# Side-chain edits in a nanobody against dihydrodipicolinate reductase

A binder for this site on dihydrodipicolinate reductase from Aliiroseovarius sp. faces a mixed chemical problem. The target's strands present aromatic and aliphatic side chains, which shed water readily, while nearby acids and arginines need polar partners if they are covered. All structures and binding outcomes here come from computation, with none measured.

Target sequence: MMRALPLALLLLAPVSLHAQPLLDGAGFAAATQGNTFVFSLDGVPYGAEQYLPGNRVNWSFLDGRCLAGHWWQEAQKICFAYEDRPGENQCWEFWQEGGGLRTRFTGDGAGGAVYSAQIAPEPLYCMGPDAGV

Starting nanobody: QVQLQESGGGLVEAGGSLRLSCLGSGLDFDIIIVGWFRQAPGKEREFVASISRYTGATNYADSVKGRFTISRDNAKNTVYLQMSSLKPEDTAVYYCAGFSFPYASVWGQGTQVTVSS

Modelled complex:
Amino acid sequence: MMRALPLALLLLAPVSLHAQPLLDGAGFAAATQGNTFVFSLDGVPYGAEQYLPGNRVNWSFLDGRCLAGHWWQEAQKICFAYEDRPGENQCWEFWQEGGGLRTRFTGDGAGGAVYSAQIAPEPLYCMGPDAGV
Amino acid sequence: QVQLQESGGGLVEAGGSLRLSCLGSGLDFDIIIVGWFRQAPGKEREFVASISRYTGATNYADSVKGRFTISRDNAKNTVYLQMSSLKPEDTAVYYCAGFSFPYASVWGQGTQVTVSS
């Protein structure tokens, strides 16, 4: 009996990311609620964000510390505020790609960096060096 | 407020080398990933290289792999781009940028690199 190996079809996808629809607040909530995402730039992970009920978030630069915040929708953007920078908000375009998320800072326009975010295998550990206790 | 300043651009012959520097300054230098980008006239700005503060991991555009090296000197708040085996198609304005979602990105003003044939 010959076993057929699965043929991996390599699809050449164009670099144009503007063809993907931007997530609105409902779409963003559906994509993120109850998960933690690892954020990477060009394949280099540097941070993670936990998405909690009530549009709450915990962000970490993966240094054992967490920053509490929340998000909301403005037009076609997802905006964030964090407790360490009260009164400052940053608004982002988000879209889905390849089973994860992509995002870009709105202040950079089309020439700015595009981040990737993938569901993390483990939740964030906040407020504690003794996570093993 | 964080500010970035590029230096080290100039005119160089093909096959030559340059080192670009990106100096960070300001009251709160919390740039986590530093990247180099370039823009040639009439073209979109493109990624060149990046370095992670925490892992030291680097990434490179395919067009520069093996020719360019990114590095960081944390004591000097400086990121370097060592460019070797330069080609005329490397001619561009080179920008350094700091990226730390969920914070706004920071961009330098750019430095011109011109590679003559």

Numbering runs sequentially along each chain, without an antibody scheme. In the starting model, the binder's CDR3 lies against the target's aromatic strands, CDR1 meets target Leu41, Tyr46 and Phe61, and CDR2 reaches target Asp42 and Asp63. Every edit is to the binder and is made on the running best, initially this starting design.

Trial 1. With p.Ser52Pro and p.Tyr54Glu in CDR2 and p.Phe101Tyr in CDR3, the design ranks lower. Originally, Ser52 has no steady contact, Tyr54 rests against target Asp63, and Phe101 sits among target aromatics including Phe39, Trp59 and Trp92. The variant has no reliable placement. Proline may strain CDR2, or glutamate may repel Asp63, but the causes cannot be separated.

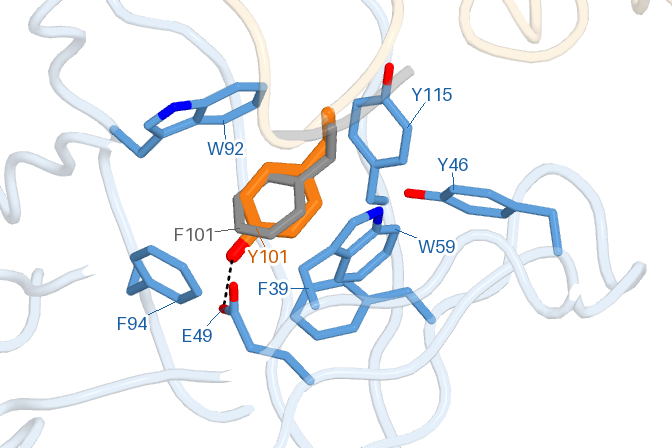
The p.Phe101Tyr edit, with the old side chain gray, the new one orange and target residues, including Phe39, Glu49 and Trp59, blue. These views use one predicted model apiece and draw its polar contacts as dashes; some don't hold up in repeat predictions, and the text doesn't count them.

Trial 2. Together, p.Phe99Leu, p.Tyr103Arg and p.Ala104Pro in CDR3 are expected to enhance affinity greatly. Leu99 keeps target Leu41 and Ala113 but lets go of Tyr115. Arg103 gives up target Phe61 and replaces a hydrogen bond to target Asp84 with a salt bridge, although it lies against the like-charged Arg85. Pro104 adds target Gln90 to the existing Phe105 contact, and binder Phe37 now meets target Ala113. Charge pairing and a stiffer loop may both help, though neither is isolated. All three edits enter the running best.

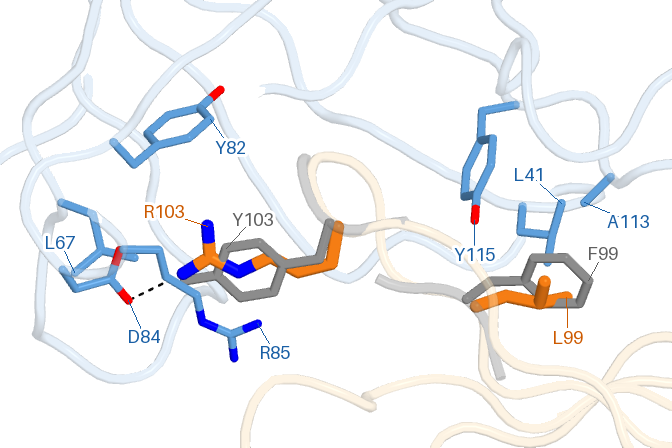
The p.Tyr103Arg and p.Phe99Leu edits, with target Leu41, Asp84, Arg85 and Ala113.

Trial 3. For p.Tyr54Ser in CDR2, the predicted effect is neutral. In the running best, Tyr54 no longer touches the target steadily, and neither does serine, so the ring seems dispensable. The edit is not kept.

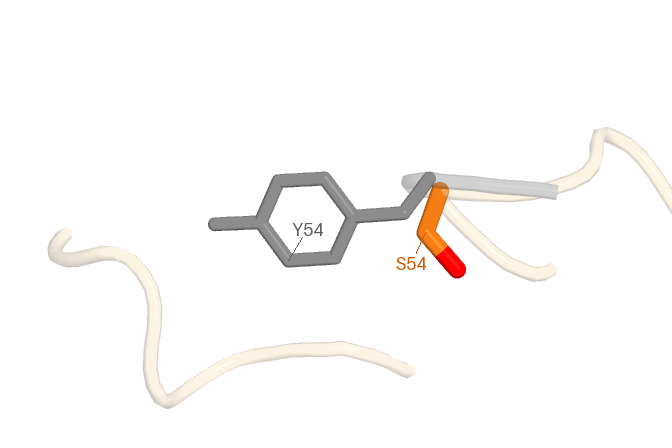
The p.Tyr54Ser edit, with no target residue near enough to draw.

Trial 4. A variant carrying p.Ile32Val and p.Ile33Val in CDR1 and p.Phe101Pro in CDR3 is predicted to bind much more weakly. Val32 loses target Phe61, and Val33 loses target Tyr46. Pro101 touches target Tyr46, Trp92 and Tyr115, but abandons Phe39, Trp59, Phe80, Phe94 and Thr103. The binder shifts, bringing its Pro102 onto target Phe39 and Phe80 while its Leu99 loses contact. The smaller side chains probably leave the hydrophobic surface poorly filled.

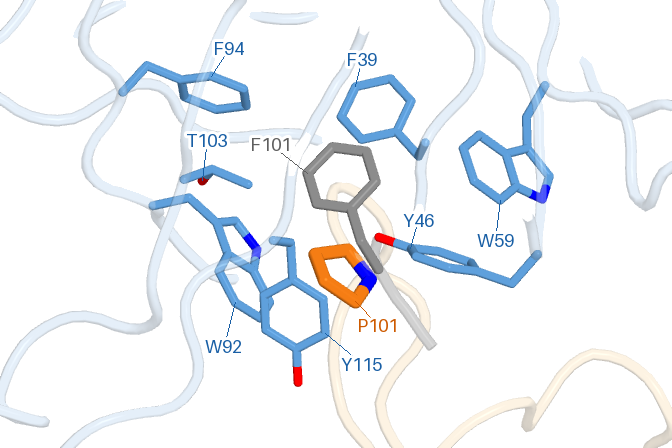
The p.Phe101Pro edit, with target Phe39, Tyr46, Trp59 and Trp92.

Trial 5. Combining p.Ile32Asn in CDR1 with p.Pro102Ile and p.Arg103Lys in CDR3 ranks far lower. Beforehand, Ile32 lies on target Tyr46 and Phe61, Pro102 on target Trp59 and Tyr82, and Arg103 pairs with target Asp84. No dependable complex emerges. A polar amide may suit those rings poorly, but any of the edits could be responsible.

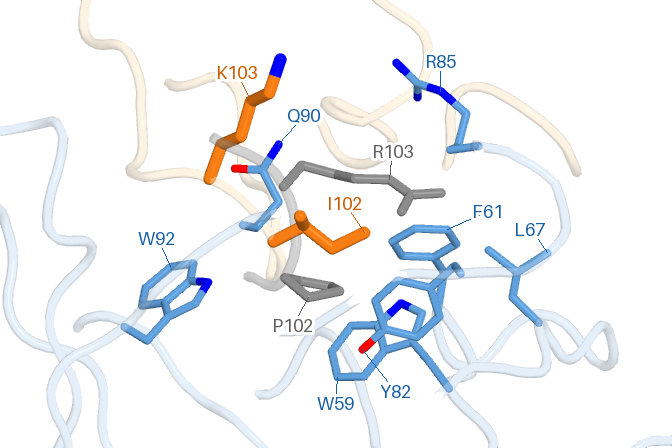
The p.Pro102Ile and p.Arg103Lys edits, with target Trp59, Tyr82 and Arg85.

Trial 6. On its own, p.Ile33Phe in CDR1 is expected to enhance affinity substantially. Phenylalanine retains isoleucine's contacts with target Leu41 and Tyr46 and extends to Val44, suggesting that the broader side chain covers this nonpolar patch more fully. Elsewhere, binder Phe37 reaches target Gly112, binder Ser50 hydrogen-bonds to target Asp42, and binder Pro102 meets target Phe61. This becomes the running best.

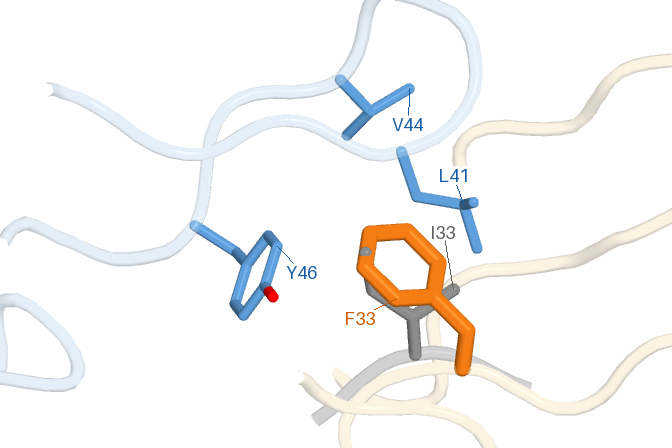
The p.Ile33Phe edit, with target Leu41, Val44 and Tyr46.

Trial 7. Taken alone, p.Arg103Lys in CDR3 has a strongly negative predicted effect. Arginine pairs with target Asp84 and lies along Arg85, whereas lysine only grazes target Gln90 and Trp92. The binder moves, breaking its Asp28 salt bridge to target Arg85 and its Arg45 hydrogen bond to the target's Gly111 backbone. Since the charge is unchanged, arginine's reach and flat guanidinium group probably matter.

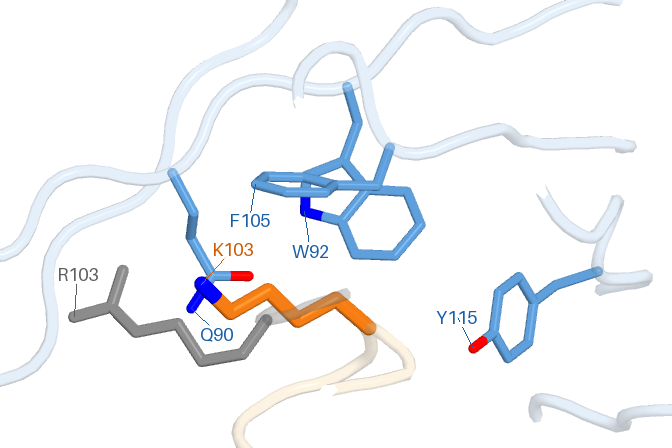
The p.Arg103Lys edit, with the old binder laid onto the new pose beside target Gln90, Trp92 and Phe105.

Trial 8. The edit p.Ser50Thr in CDR2 is expected to leave affinity about the same. Both residues hydrogen-bond to target Asp42, and the extra methyl group adds no contact. Serine stays.

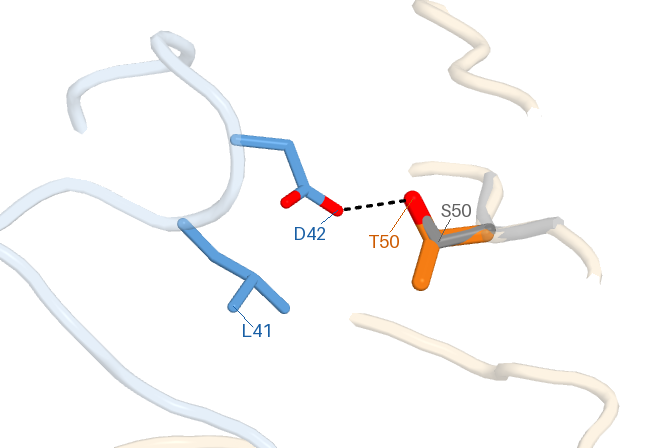
The p.Ser50Thr edit, with target Leu41 and Asp42.

Trial 9. With p.Ser105Leu in CDR3, the nanobody is predicted to bind far more weakly. Serine hydrogen-bonds to Asp108 in a target helix, and the leucine variant cannot be placed with confidence. A bulky side chain lacking a hydrogen-bond donor plausibly crowds the carboxylate and deprives it of a partner.

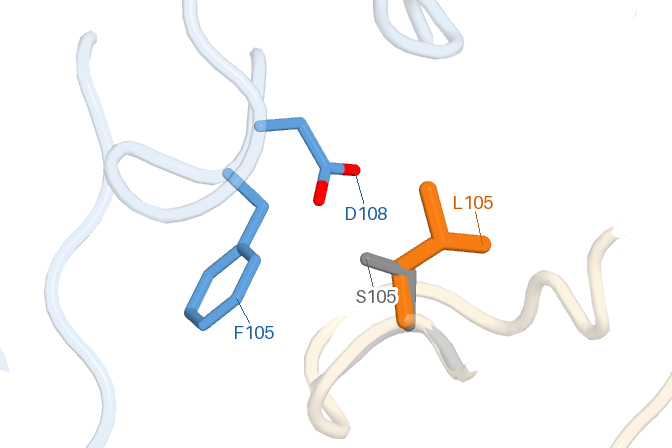
The p.Ser105Leu variant laid onto the earlier design's pose, with target Phe105 and Asp108.

Trial 10. Introducing p.Ser100Leu in CDR3 is expected to reduce affinity sharply. Leucine preserves the backbone hydrogen bond to target Tyr115 and adds packing against target Tyr46 and Phe61, while binder Asn59 loses its hydrogen bond to the target's Asp42 backbone. These contacts do not readily explain so large a drop. Added hydrophobic contact is no guarantee of a better prediction.

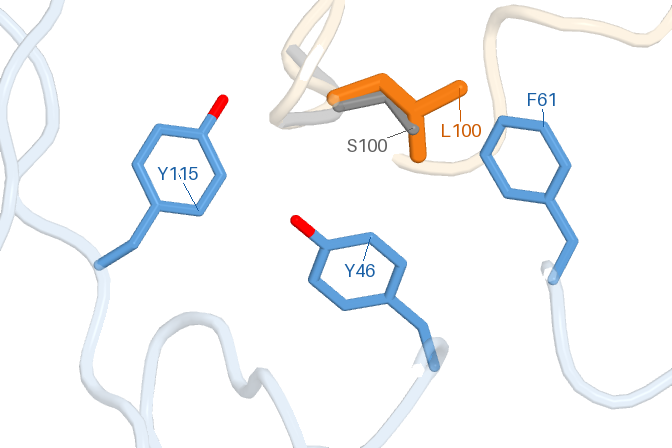
The p.Ser100Leu edit, with target Tyr46, Phe61 and Tyr115.

Trial 11. For p.Pro102Gly in CDR3, the predicted effect is strongly negative. Proline nestles against target Trp59, Phe61 and Tyr82, and with glycine the binding geometry is uncertain. Removing the ring takes away both a packing surface and a backbone restraint, either of which could matter.

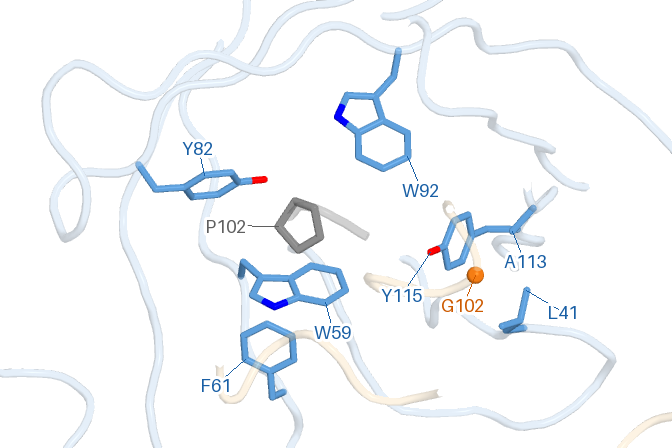
The p.Pro102Gly variant laid onto the earlier design's pose, with target Trp59, Phe61 and Tyr82.

Trial 12. The CDR3 combination p.Leu99Pro, p.Ser100Asn and p.Ser105Val ranks much lower. In the running best, Leu99 touches target Leu41 and Ala113, the Ser100 backbone bonds to target Tyr115, and Ser105 bonds to target Asp108. The variant yields no trustworthy arrangement. Losing the hydroxyl at 105 would fit trial 9, though the other edits may also disturb the loop.

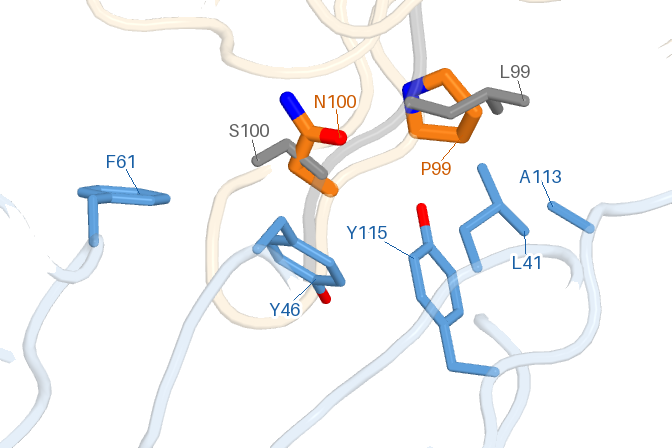
The p.Ser100Asn and p.Leu99Pro edits, with target Leu41, Ala113 and Tyr115.

Trial 13. Making p.Ile32Leu and p.Phe33Asn in CDR1 alongside p.Pro104Glu in CDR3 is expected to reduce affinity greatly. The original CDR1 pair covers target Leu41, Val44, Tyr46 and Phe61, while Pro104 rests on target Gln90 and Phe105. The new contacts cannot be read reliably. Asparagine and glutamate may be costly to bury against these largely nonpolar surfaces.

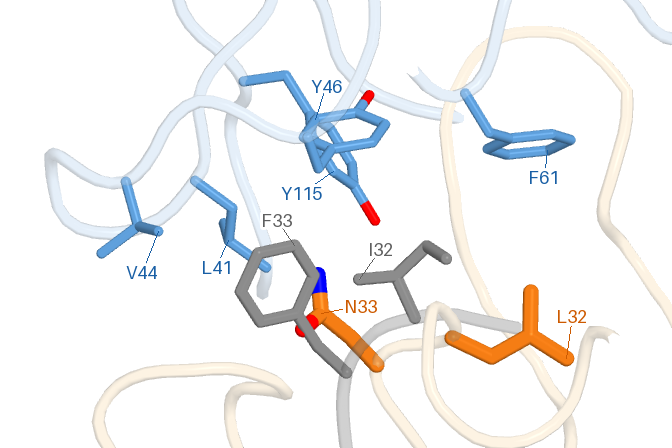
The p.Phe33Asn and p.Ile32Leu edits, with target Leu41, Val44, Tyr46 and Phe61.

Trial 14. With p.Asp30Ser and p.Phe33Val in CDR1 and p.Pro102Gly in CDR3, predicted binding is much weaker. Asp30 normally touches target Phe61 and forms salt bridges with target Arg65 and Arg85, despite nearby Asp84. The other edits shrink side chains that cover the target's Val44 and Trp59 patches. No convincing complex forms, but glycine at 102 does that alone, so the CDR1 edits cannot be judged.

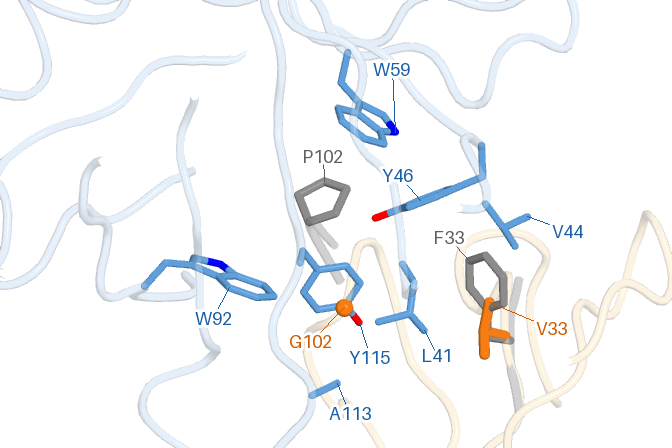
The p.Pro102Gly and p.Phe33Val variant laid onto the earlier design's pose, with target Leu41, Val44 and Trp59.

Trial 15. By itself, p.Phe101Tyr in CDR3 ranks about level with the running best. Tyrosine keeps most of the aromatic packing and the backbone hydrogen bonds to target Tyr46 and Tyr115. It gains a hydrogen bond to target Glu49 and loses target Phe80, changes that may offset each other. This hints that the CDR2 edits drove trial 1, although the background differs. Phenylalanine stays.

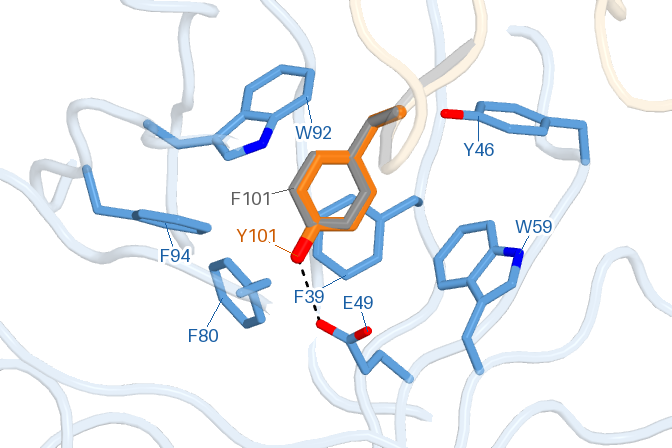
The p.Phe101Tyr edit, with target Phe39, Glu49, Trp59 and Phe80.

Trial 16. The predicted effect of p.Arg103Asn, p.Pro104Val and p.Ser105Asp, all in CDR3, is heavily negative. The replaced residues engage target Asp84, Phe105 and Asp108, respectively, and the variant's position is unresolved. Asparagine cannot form the salt bridge, and aspartate would bring a like charge toward Asp108, so several causes are plausible.

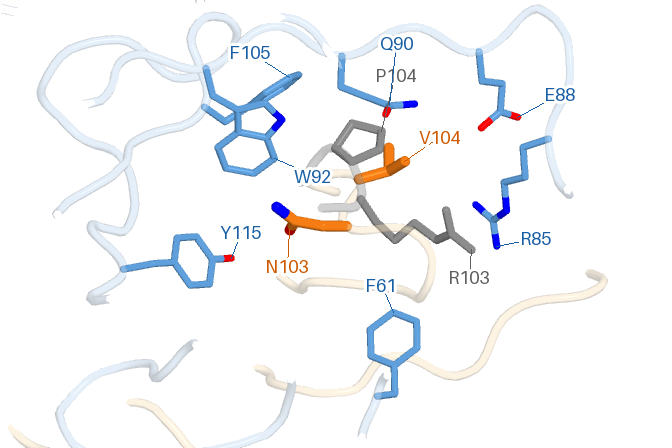
The p.Arg103Asn and p.Pro104Val variant laid onto the earlier design's pose, with target Arg85, Gln90 and Phe105.

Trial 17. A design with p.Ser50Asn in CDR2 and p.Leu99Tyr and p.Pro104His in CDR3 ranks far lower. Asn50 loses the hydrogen bond to target Asp42, Tyr99 leaves target Leu41 and Ala113, and His104 keeps target Phe105 without Gln90. The binder shifts, parting its Phe33 from target Val44 and its Arg45 from target Gly111. The larger side chains may collectively prevent close seating.

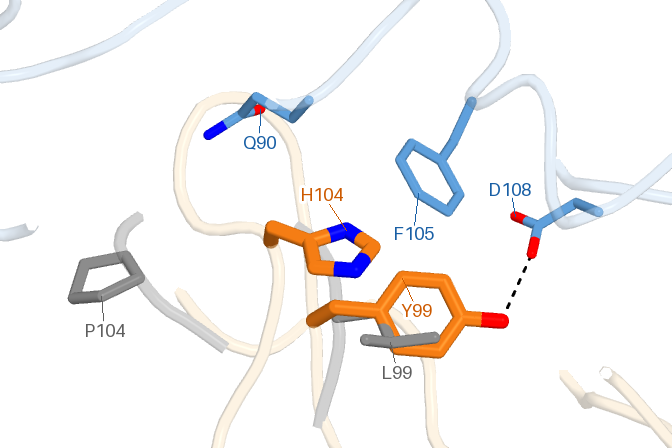
The p.Leu99Tyr and p.Pro104His edits, with the old binder laid onto the new pose beside target Gln90, Phe105 and Asp108.

Trial 18. Applying p.Leu99Phe, p.Phe101Leu and p.Pro102Phe to CDR3 is expected to reduce affinity markedly. Before the edits, Leu99 lies on target Leu41 and Ala113, while Phe101 and Pro102 share the target's aromatic cluster around Trp59. The variant finds no credible placement. All the replacements are hydrophobic, suggesting that shape matters as well as nonpolar character.

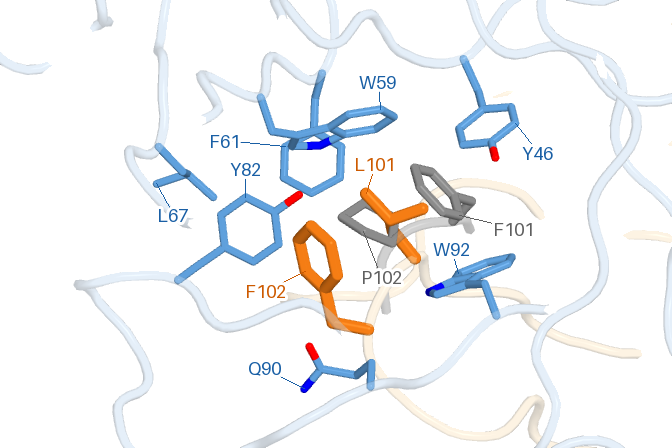
The p.Phe101Leu and p.Pro102Phe edits, with target Tyr46, Trp59, Tyr82 and Trp92.

The overall best is the design from trial 6, carrying p.Ile33Phe, p.Phe99Leu, p.Tyr103Arg and p.Ala104Pro. It is predicted to bind far more tightly than the start, and its interface is modelled with confidence.

Final nanobody: QVQLQESGGGLVEAGGSLRLSCLGSGLDFDIIFVGWFRQAPGKEREFVASISRYTGATNYADSVKGRFTISRDNAKNTVYLQMSSLKPEDTAVYYCAGLSFPRPSVWGQGTQVTVSS

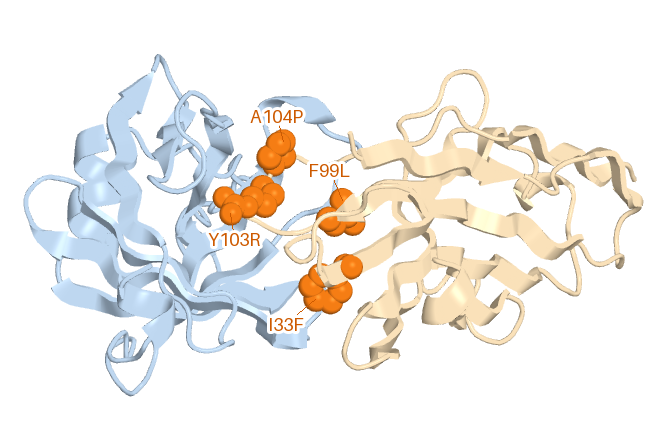
The final complex, with the target pale blue, the binder pale orange and side chains that differ from the start as orange spheres.

For this target, the predictions favor a closely fitted hydrophobic center. Binder position 101 suits phenylalanine or tyrosine among the target's aromatics, with Pro102 beside it against target Trp59, Phe61 and Tyr82. Phenylalanine at binder position 33 covers target Leu41, Val44 and Tyr46. Binder Ile32, Leu99 and Pro104 extend the packing, although none is tested alone.

Around that center, the predictions favor specific polar partners on the binder: arginine at 103 for target Asp84, serine at 105 for target Asp108, and serine or threonine at 50 for target Asp42. Binder Asp28 and Asp30 also pair with the target's arginines in the model, while position 54 accepts tyrosine or serine. The clearest binder substitutions to avoid are lysine at 103, glycine at 102, and leucine at 100 or 105. Combinations that shrink the central side chains or make them polar are also predicted to fare poorly.